A nanobody against an Ig-like domain, substitution by substitution

The starting design is a 113-residue nanobody that sits against strands and neighbouring loops of an Ig-like domain-containing protein from Pseudomonadota. Every structure here, and every gain, loss or tie, is computed rather than measured.

Target: MTNTVPVADGEIVTTPEDTAIGGELLTNDRDPDGDPLHIAGFTVGGQTYQPGDTARLPGVGALTVNRDGSYRFTPVADWNGTAPVVTYTVSDGNDGGTATALLVITVT

Starting nanobody: DVQLQASGGGSVQAGGSLRLSCVASQNIDRFLILGWYRQVPGSQRERVALIALDEIHYAGSVEGRFTISRDNAKNSIYLQMNNLKPEDSAVYYCRARTPGDYWGQGTQVTVSS

Co-folded model of the target and the binder:
């Protein structure tokens, strides 16, 4: 069996205007082989970041995605809308054991 | 409530083409993720193609052969399937996501060698 992690079934999250939101990206997934999972990187706004970096999205907000799967998004004041799609890479630490998933953040 | 109606399946020989359609009962511009999935009996549904906002993502097994598109005026999502292979045989489902999660009934695609 190939090592597979679900792709494209990531998360859609919603937060009120002016309200930071955080969460956990890895709580619903385990590698079928039982290996621990971690975030290997993320892409948002056309740029790729390492885990723990803060992506600053002009007019939208700031996003950090950590290696352990935790994330935090802080919208800019008085803005509502949908942030650029976040694509993150999940790894089980093995060669070929990566997959991508999506995080979509809406601010109402 | 949102209803999704998939159609366009059928039987073709390997190398052939089909175009699937999915019509929504509401404006599809309200959804954050639109997509096509497929399922062979006894297996879990697998992702085929997604439109997430302005980004399009394909499963590696179909990239270069399948094209997902949308027509907001017709509340429709399409999957153009070219160079079909027997392993593409499955029931194909459209899916639309906002915080809600909606699935179509499915349309059968059968590719014979």
């Amino acid at each position: 069996m190939t090592n597979t992690v679900p792709v494209a079934d990531g998360e859609i999250v919603t937060t009120p205007e002016d309200t930071a939101i955080g969460g956990e990206l890895l709580t619903n997934d385990r590698d079928p082989d039982g290996d621990p999972l971690h975030i290997a990187g993320f892409t948002v706004g056309g740029q790729t970041y390492q885990p723990g970096d803060t992506a600053r999205l002009p007019g939208v907000g700031a996003l950090t995605v950590n290696r352990d799967g935790s994330y935090r998004f802080t919208p800019v004041a008085d803005w509502n809308g949908t942030a650029p799609v976040v694509t993150y890479t999940v790894s089980d630490g093995n060669d070929g054991g990566t997959a991508t998933a999506l995080l979509v953040i809406t601010v109402t | 409530d949102v209803q999704l109606q998939a159609s366009g399946g059928g039987s073709v020989q390997a190398g052939g083409s089909l175009r699937l359609s999915c019509v929504a009962s509401q404006n599809i511009d309200r959804f954050l993720i639109l997509g096509w999935y497929r399922q062979v009996p006894g297996s879990q549904r697998e992702r085929v193609a997604l439109i997430a906002l302005d980004e399009i993502h394909y499963a590696g097994s179909v990239e270069g052969r399948f094209t997902i598109s949308r027509d907001n005026a017709k509340n429709s999502i399409y999957l153009q399937m070219n160079n079909l292979k027997p392993e593409d045989s499955a029931v194909y489902y459209c899916r639309a996501r906002t915080p809600g999660d909606y699935w179509g009934q499915g349309t059968q695609v059968t590719v014979s060698s």

Numbering runs sequentially along each chain, without an antibody scheme. In CDR1, the binder's Leu32 and Ile33 rest on target Ile12 and Val104. In CDR2, its Ala52 and Leu53 meet target Val85, and its His57 lies against target Leu102. Target Asp9, in a loop, takes a hydrogen bond from framework Tyr37 and a salt bridge from Arg95 in CDR3. Each step alters the parent, meaning the best design so far, and is compared with it.

The first step is p.His57Arg/p.Arg95Asn, replacing the histidine on target Leu102 and the arginine paired with target Asp9. The variant ranks lower, and the parent stays. It cannot be placed reliably, so its contacts are unknown. Neutral asparagine cannot form a salt bridge, which is one plausible cost.

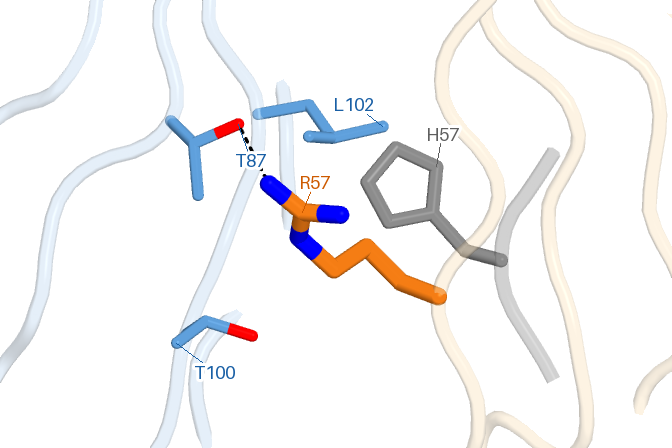
Binder p.His57Arg near target Thr87, Thr100 and Leu102, with the old side chain gray, the new one orange and target residues blue. Each close-up shows one of several predicted models, with close polar atoms joined by dashes; only those that persist from model to model count as bonds in the text.

Next, p.Ala52Val/p.Arg97Met enlarges the alanine against target Val85 and replaces a CDR3 arginine that grazes target Asp9 and Ile12. The pair is predicted to weaken binding and is dropped. No dependable arrangement emerges. Branched valine may crowd its neighbour, or the positive charge near the target aspartate may be missed.

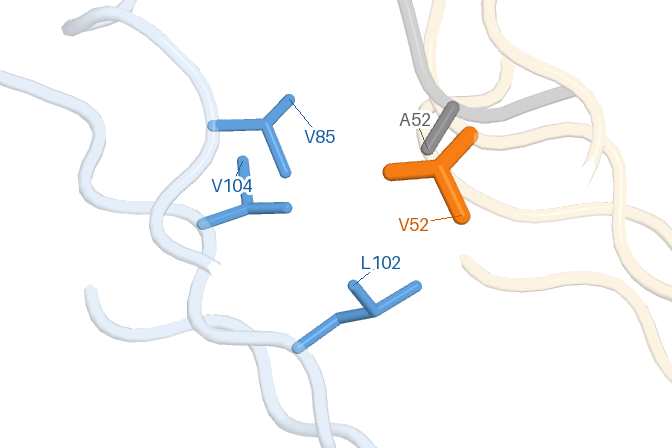
Binder p.Ala52Val with target Val85, Leu102 and Val104.

In p.Leu50Tyr/p.Thr98Val, both old residues make only glancing contact, the leucine with target Leu102 and the threonine with target Ile12. This ranks far lower and is set aside. Its binding position is uncertain. Tyrosine may be too bulky here, but the contacts do not explain so large a drop.

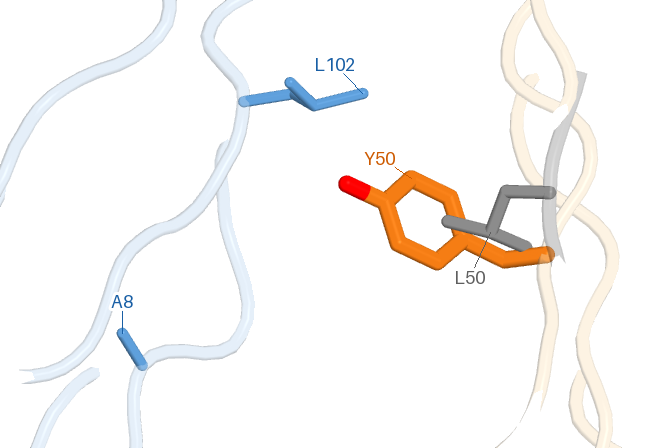
Binder p.Leu50Tyr beside target Ala8 and Leu102.

The step p.Leu50Asp/p.His57Gly changes the leucine that brushes target Leu102 and the histidine that lies against it. It ranks far higher and becomes the parent. The nanobody shifts on the target. Its Asp50 now rests on target Leu102, while its Gly57 only skims target Thr100 and Leu102. Binder Arg47 gains a hydrogen bond to the backbone of target Ala8 and contact with target Ala101, binder Glu55 hydrogen-bonds to target Thr87, and binder Leu53 leaves target Thr82. Smaller side chains may let the surfaces settle into a better fit, although neither substitution can be credited alone. The gain comes even with the new aspartate close to target Asp9, where like charges would normally repel.

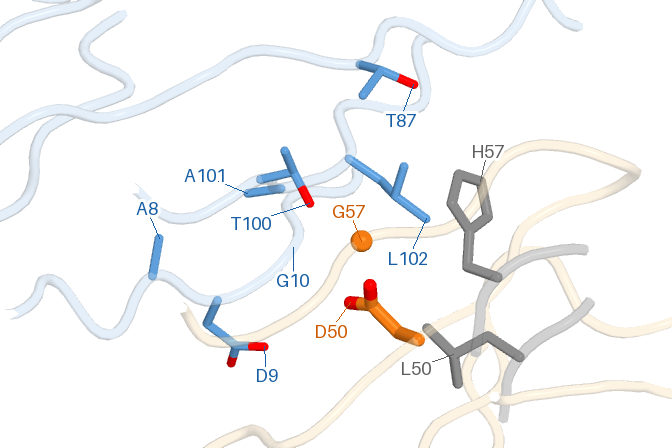
Binder p.Leu50Asp/p.His57Gly among target residues including Ala8, Asp9, Thr100 and Leu102.

On this parent, p.Leu32Met/p.Ile33Phe alters the CDR1 pair covering target Ile12 and Val104, with the isoleucine also reaching target Gly10. Predicted binding is much weaker, so neither is kept. Binder Met32 touches target Ile12 and Thr106, and Phe33 spreads over target Gly10, Glu11, Ile12, Leu102 and Val104. Contacts around target Leu102 rearrange, and two hydrogen bonds disappear: binder Glu55 to target Thr87, and a backbone link from binder Tyr58 to target Thr100. The larger ring touches more, but the pair seems to unseat CDR2.

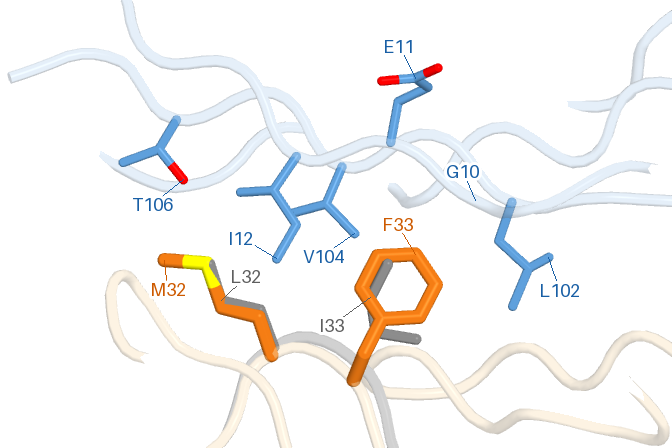
Binder p.Leu32Met/p.Ile33Phe with target Gly10, Glu11, Ile12, Leu102, Val104 and Thr106.

With p.Ala52Leu/p.Arg97Met, the outgoing alanine sits on target Val85, and the arginine now hydrogen-bonds to the backbone of target Gly10 and leans on target Ile12. The variant ranks far lower and is discarded. It has no trustworthy placement. Methionine lacks arginine's hydrogen-bond donors, and leucine may not fit where alanine does.

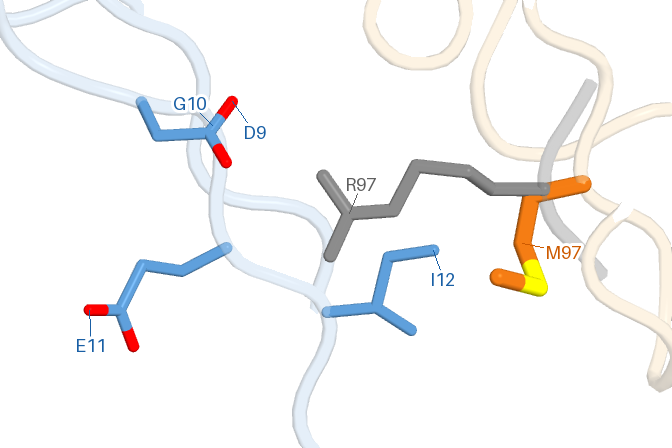
Binder p.Arg97Met, laid onto the parent's pose, with target Asp9 through Ile12.

Then p.Ile33Tyr/p.Glu55His replaces the isoleucine on target Gly10, Ile12 and Val104, and the glutamate that touches target Val85 and bonds to target Thr87. It is predicted to weaken binding greatly, leaving the parent in place. The new contacts are unresolved. As with phenylalanine earlier, an aromatic ring at binder position 33 may be too large, though neither ring is tested alone.

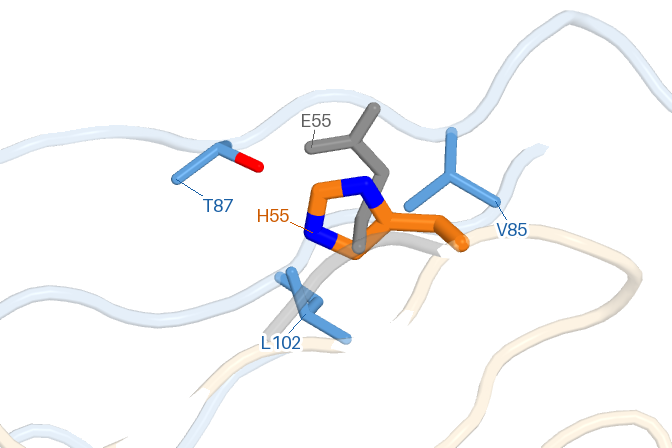
Binder p.Glu55His near target Val85, Thr87 and Leu102.

The pair p.Leu32Asp/p.Gly57Asp puts acids in place of the leucine on target Ile12 and Val104 and the glycine skimming target Thr100 and Leu102. It ranks lower and is not retained. Binder Asp32 keeps the leucine's neighbours, while Asp57 contacts both of the glycine's and hydrogen-bonds to target Thr100. However, binder Tyr37, Arg47 and Asp50 lose their packing against target Asp9, Ala101 and Leu102, respectively. Those losses, plus a charge on a hydrophobic patch, probably outweigh the new bond.

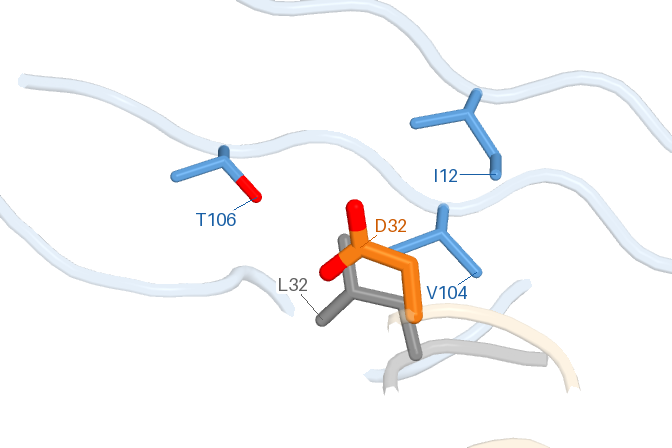
Binder p.Leu32Asp with target Ile12, Val104 and Thr106.

In p.Leu32Gly/p.Leu53Ile, one leucine covers target Ile12 and Val104, and the other hardly reaches target Val85. The result ranks far below the parent, which stays. Binder Ile53 makes firmer contact with target Val85, but Gly32 scarcely touches its patch. Losing that hydrophobic cover is the likelier cause, and glycine may also loosen CDR1.

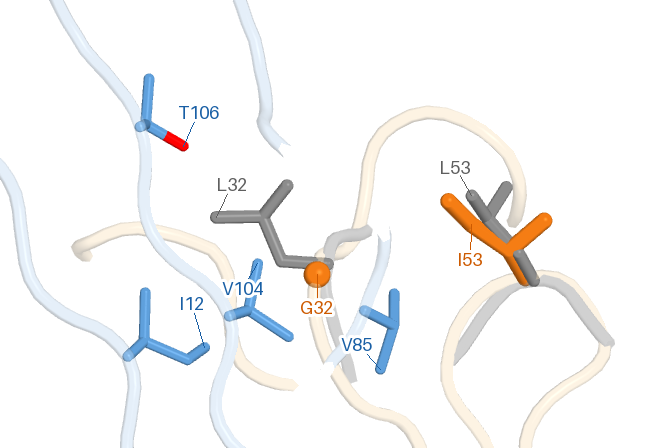
Binder p.Leu32Gly/p.Leu53Ile with target Ile12, Val85, Val104 and Thr106.

The step p.Ala52Leu/p.Arg97Tyr again changes the alanine on target Val85 and the arginine engaging target Gly10 and Ile12. Predicted binding falls sharply, and the pair is dropped. No clear binding mode appears. Tyrosine may be unable to reproduce the arginine's bond, but Leu52 is shared with an earlier variant and could account for both results.

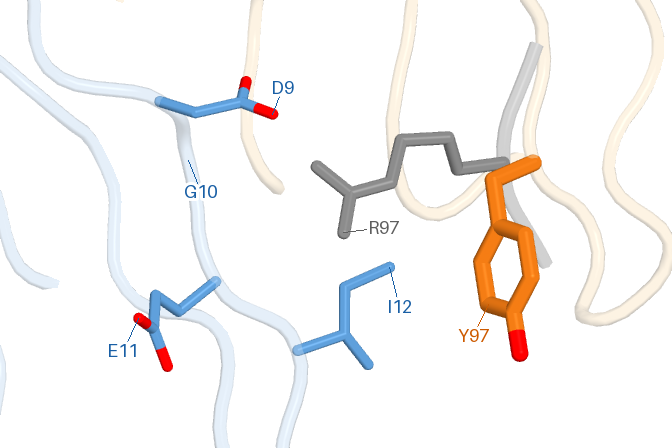
Binder p.Arg97Tyr, laid onto the parent's pose, with target Asp9 through Ile12.

Next is p.Glu55Ala/p.Tyr58Val. The glutamate touches target Val85 and hydrogen-bonds to target Thr87, while the tyrosine bonds to target Thr100 through its own backbone. The pair is predicted to strengthen binding and is carried forward as the new parent. Binder Ala55 still touches target Val85, and Val58 preserves the backbone bonds. The bond to target Thr87 is gone, so it appears dispensable. The contacts do not explain the gain. Removing an acid near an acidic target may help, as may valine's preference for an extended backbone.

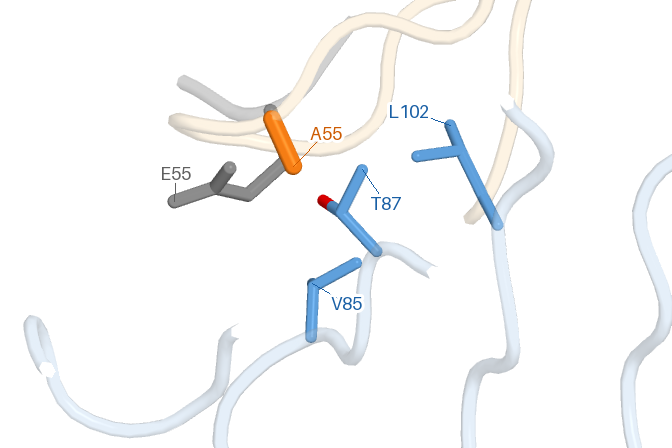
Binder p.Glu55Ala near target Val85, Thr87 and Leu102.

From there, p.Ile56Gly/p.Arg97Val removes an isoleucine in faint contact with target Thr87, Thr100 and Leu102, along with the arginine at target Gly10 and Ile12. It ranks far lower and goes no further. Its placement is unreliable, but valine's side chain cannot donate a hydrogen bond, and glycine may make CDR2 too flexible.

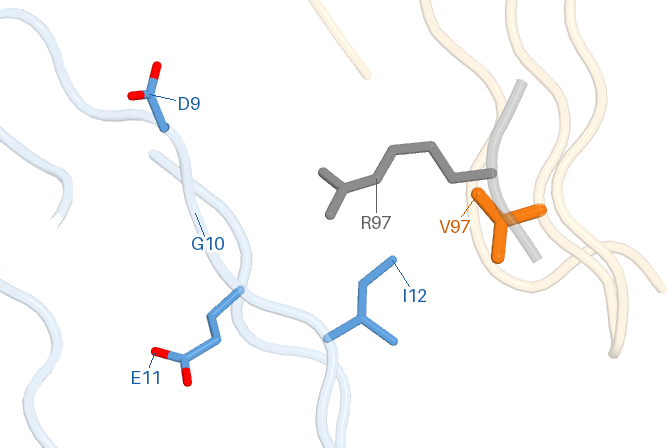
Binder p.Arg97Val with target Asp9 through Ile12.

The same two residues, with the same contacts, change in p.Ile56Leu/p.Arg97Lys. This ranks about level with the parent, which is retained. Binder Leu56 stays as peripheral as the isoleucine. Lys97 keeps the bond to the target Gly10 backbone and the contact with target Ile12, and adds a salt bridge to target Asp9. A long, positive hydrogen-bond donor seems to suffice here, though the extra bridge brings no evident net gain.

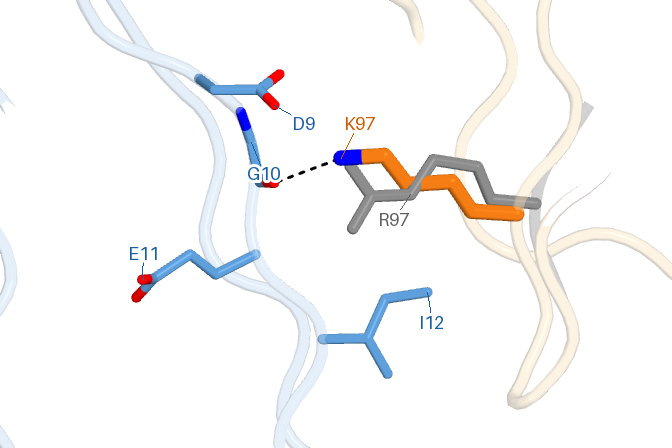
Binder p.Arg97Lys with target Asp9 through Ile12.

The step p.Gly57Tyr/p.Val58Tyr replaces the glycine lightly touching target Thr100, Ala101 and Leu102, and the valine whose backbone bonds to target Thr100. It is predicted to weaken binding substantially and is not kept. Binder Tyr57 rests on target Thr100, but Tyr58 has no consistent contact. Binder Tyr37 and Asp50 lose packing too, although Arg97 gains a bond to the target Asp9 backbone. Since Tyr58 makes the backbone bonds when its neighbour is glycine, bulk at position 57 probably pushes the chains apart.

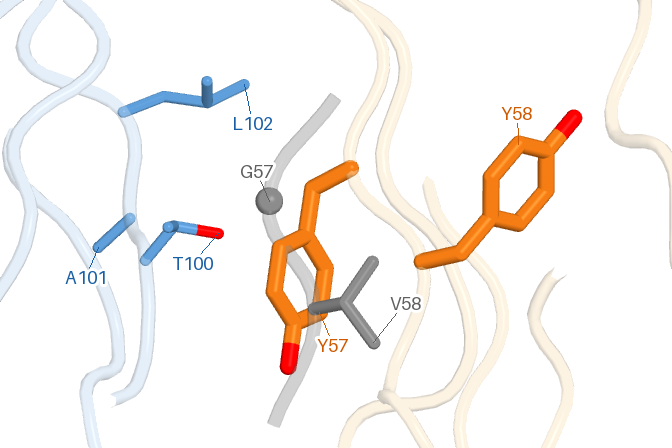
Binder p.Gly57Tyr/p.Val58Tyr with target Thr100, Ala101 and Leu102.

In p.Ile33Tyr/p.Asp50Gln, the isoleucine covers target Gly10, Ile12 and Val104, and the aspartate touches target Leu102 near target Asp9. The variant ranks far lower, so the parent stands. No convincing complex is modelled. Any relief of charge repulsion may be outweighed by another ring at binder position 33, or the longer glutamine may itself fit poorly.

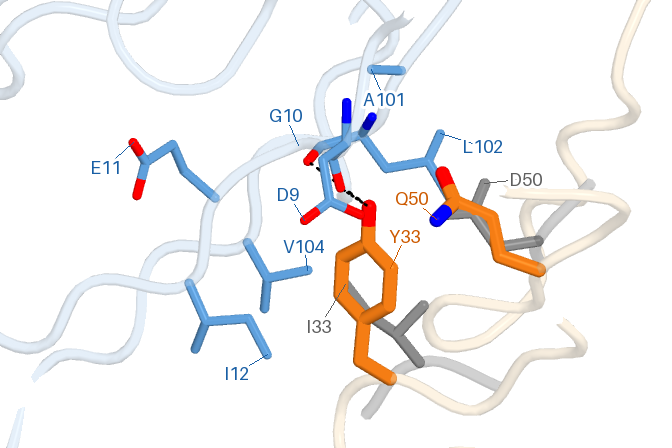
Binder p.Ile33Tyr/p.Asp50Gln among target residues including Asp9, Ile12, Leu102 and Val104.

With p.Val58Asn/p.Arg97Ile, the changes fall on the valine backbone-bonded to target Thr100 and the arginine at target Gly10 and Ile12. Binding is expected to be much weaker, and both are dropped. Binder Asn58 keeps the backbone bonds. Ile97 still touches target Ile12 but loses the bond to target Gly10, and binder Tyr37 loses its packing against target Asp9. This suggests that hydrophobic contact alone is insufficient at position 97.

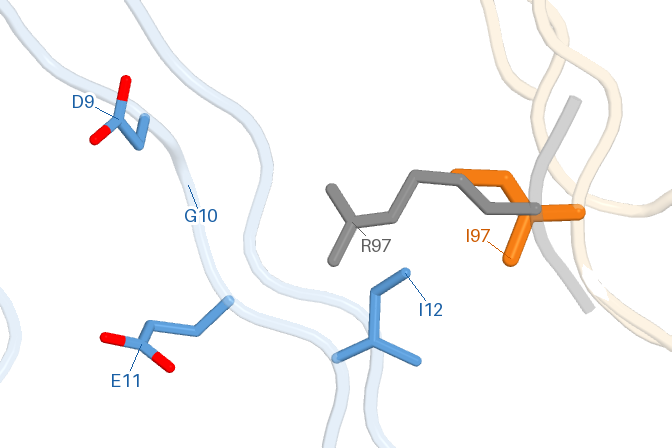
Binder p.Arg97Ile with target Asp9 through Ile12.

The pair p.Gly57Thr/p.Arg95Phe replaces the glycine skimming target Thr100 through Leu102 and the arginine salt-bridged to target Asp9. It ranks far lower and is set aside. With no reliable geometry, the lost charge pair and crowding at binder position 57 both remain plausible causes.

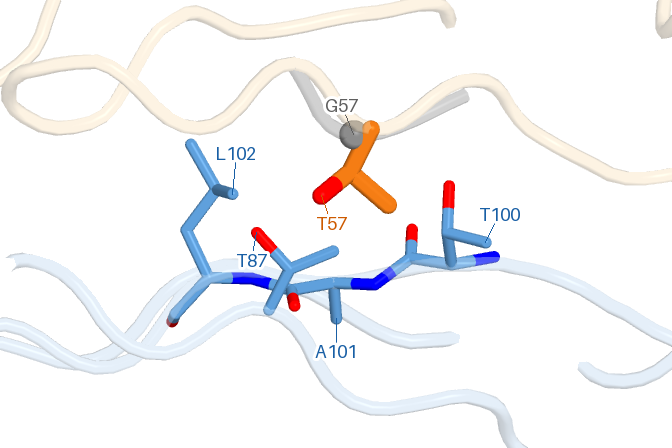
Binder p.Gly57Thr, laid onto the parent's pose, with target Thr87, Thr100, Ala101 and Leu102.

The best design overall carries p.Leu50Asp/p.Glu55Ala/p.His57Gly/p.Tyr58Val. It ranks far higher than the start, and its interface is predicted with moderate confidence.

Final nanobody: DVQLQASGGGSVQAGGSLRLSCVASQNIDRFLILGWYRQVPGSQRERVADIALDAIGVAGSVEGRFTISRDNAKNSIYLQMNNLKPEDSAVYYCRARTPGDYWGQGTQVTVSS

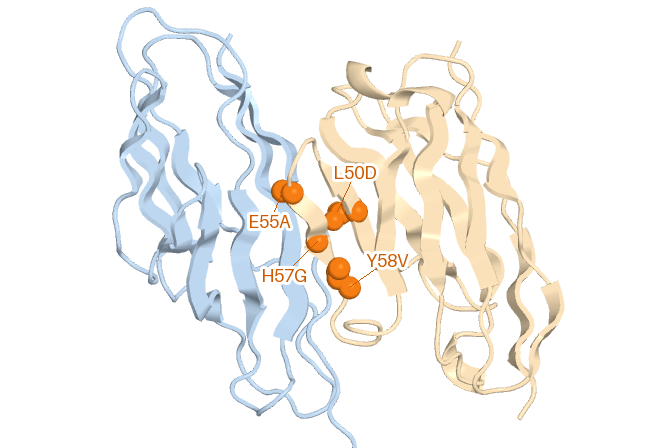
The whole final complex, with the target pale blue, the binder pale orange and side chains that differ from the start as orange spheres.

Against this target, the predictions favor aliphatic side chains at binder positions 32 and 33 to cover target Ile12 and Val104. They favor hydrogen-bond donors and positive charge along the target loop from Ala8 to Gly10, supplied by binder Tyr37, Arg47, Arg95 and either arginine or lysine at 97. In CDR2 they favor a compact surface: alanines at 52 and 55 against target Val85, Asp50 together with Gly57 beside target Leu102, and a residue such as valine at 58 with its backbone bonded to target Thr100.

The predictions disfavor glycine or an acid at binder position 32, aromatic rings at 33, added bulk at 52 or 57, and loss of the positive charge at 95 or 97. Because the substitutions come in pairs, these preferences are inferences. Added local contact generally fares poorly when it disturbs contacts elsewhere, so the favored binder is one that lets the hydrophobic patch, the acidic loop and the backbone pairing all engage at once.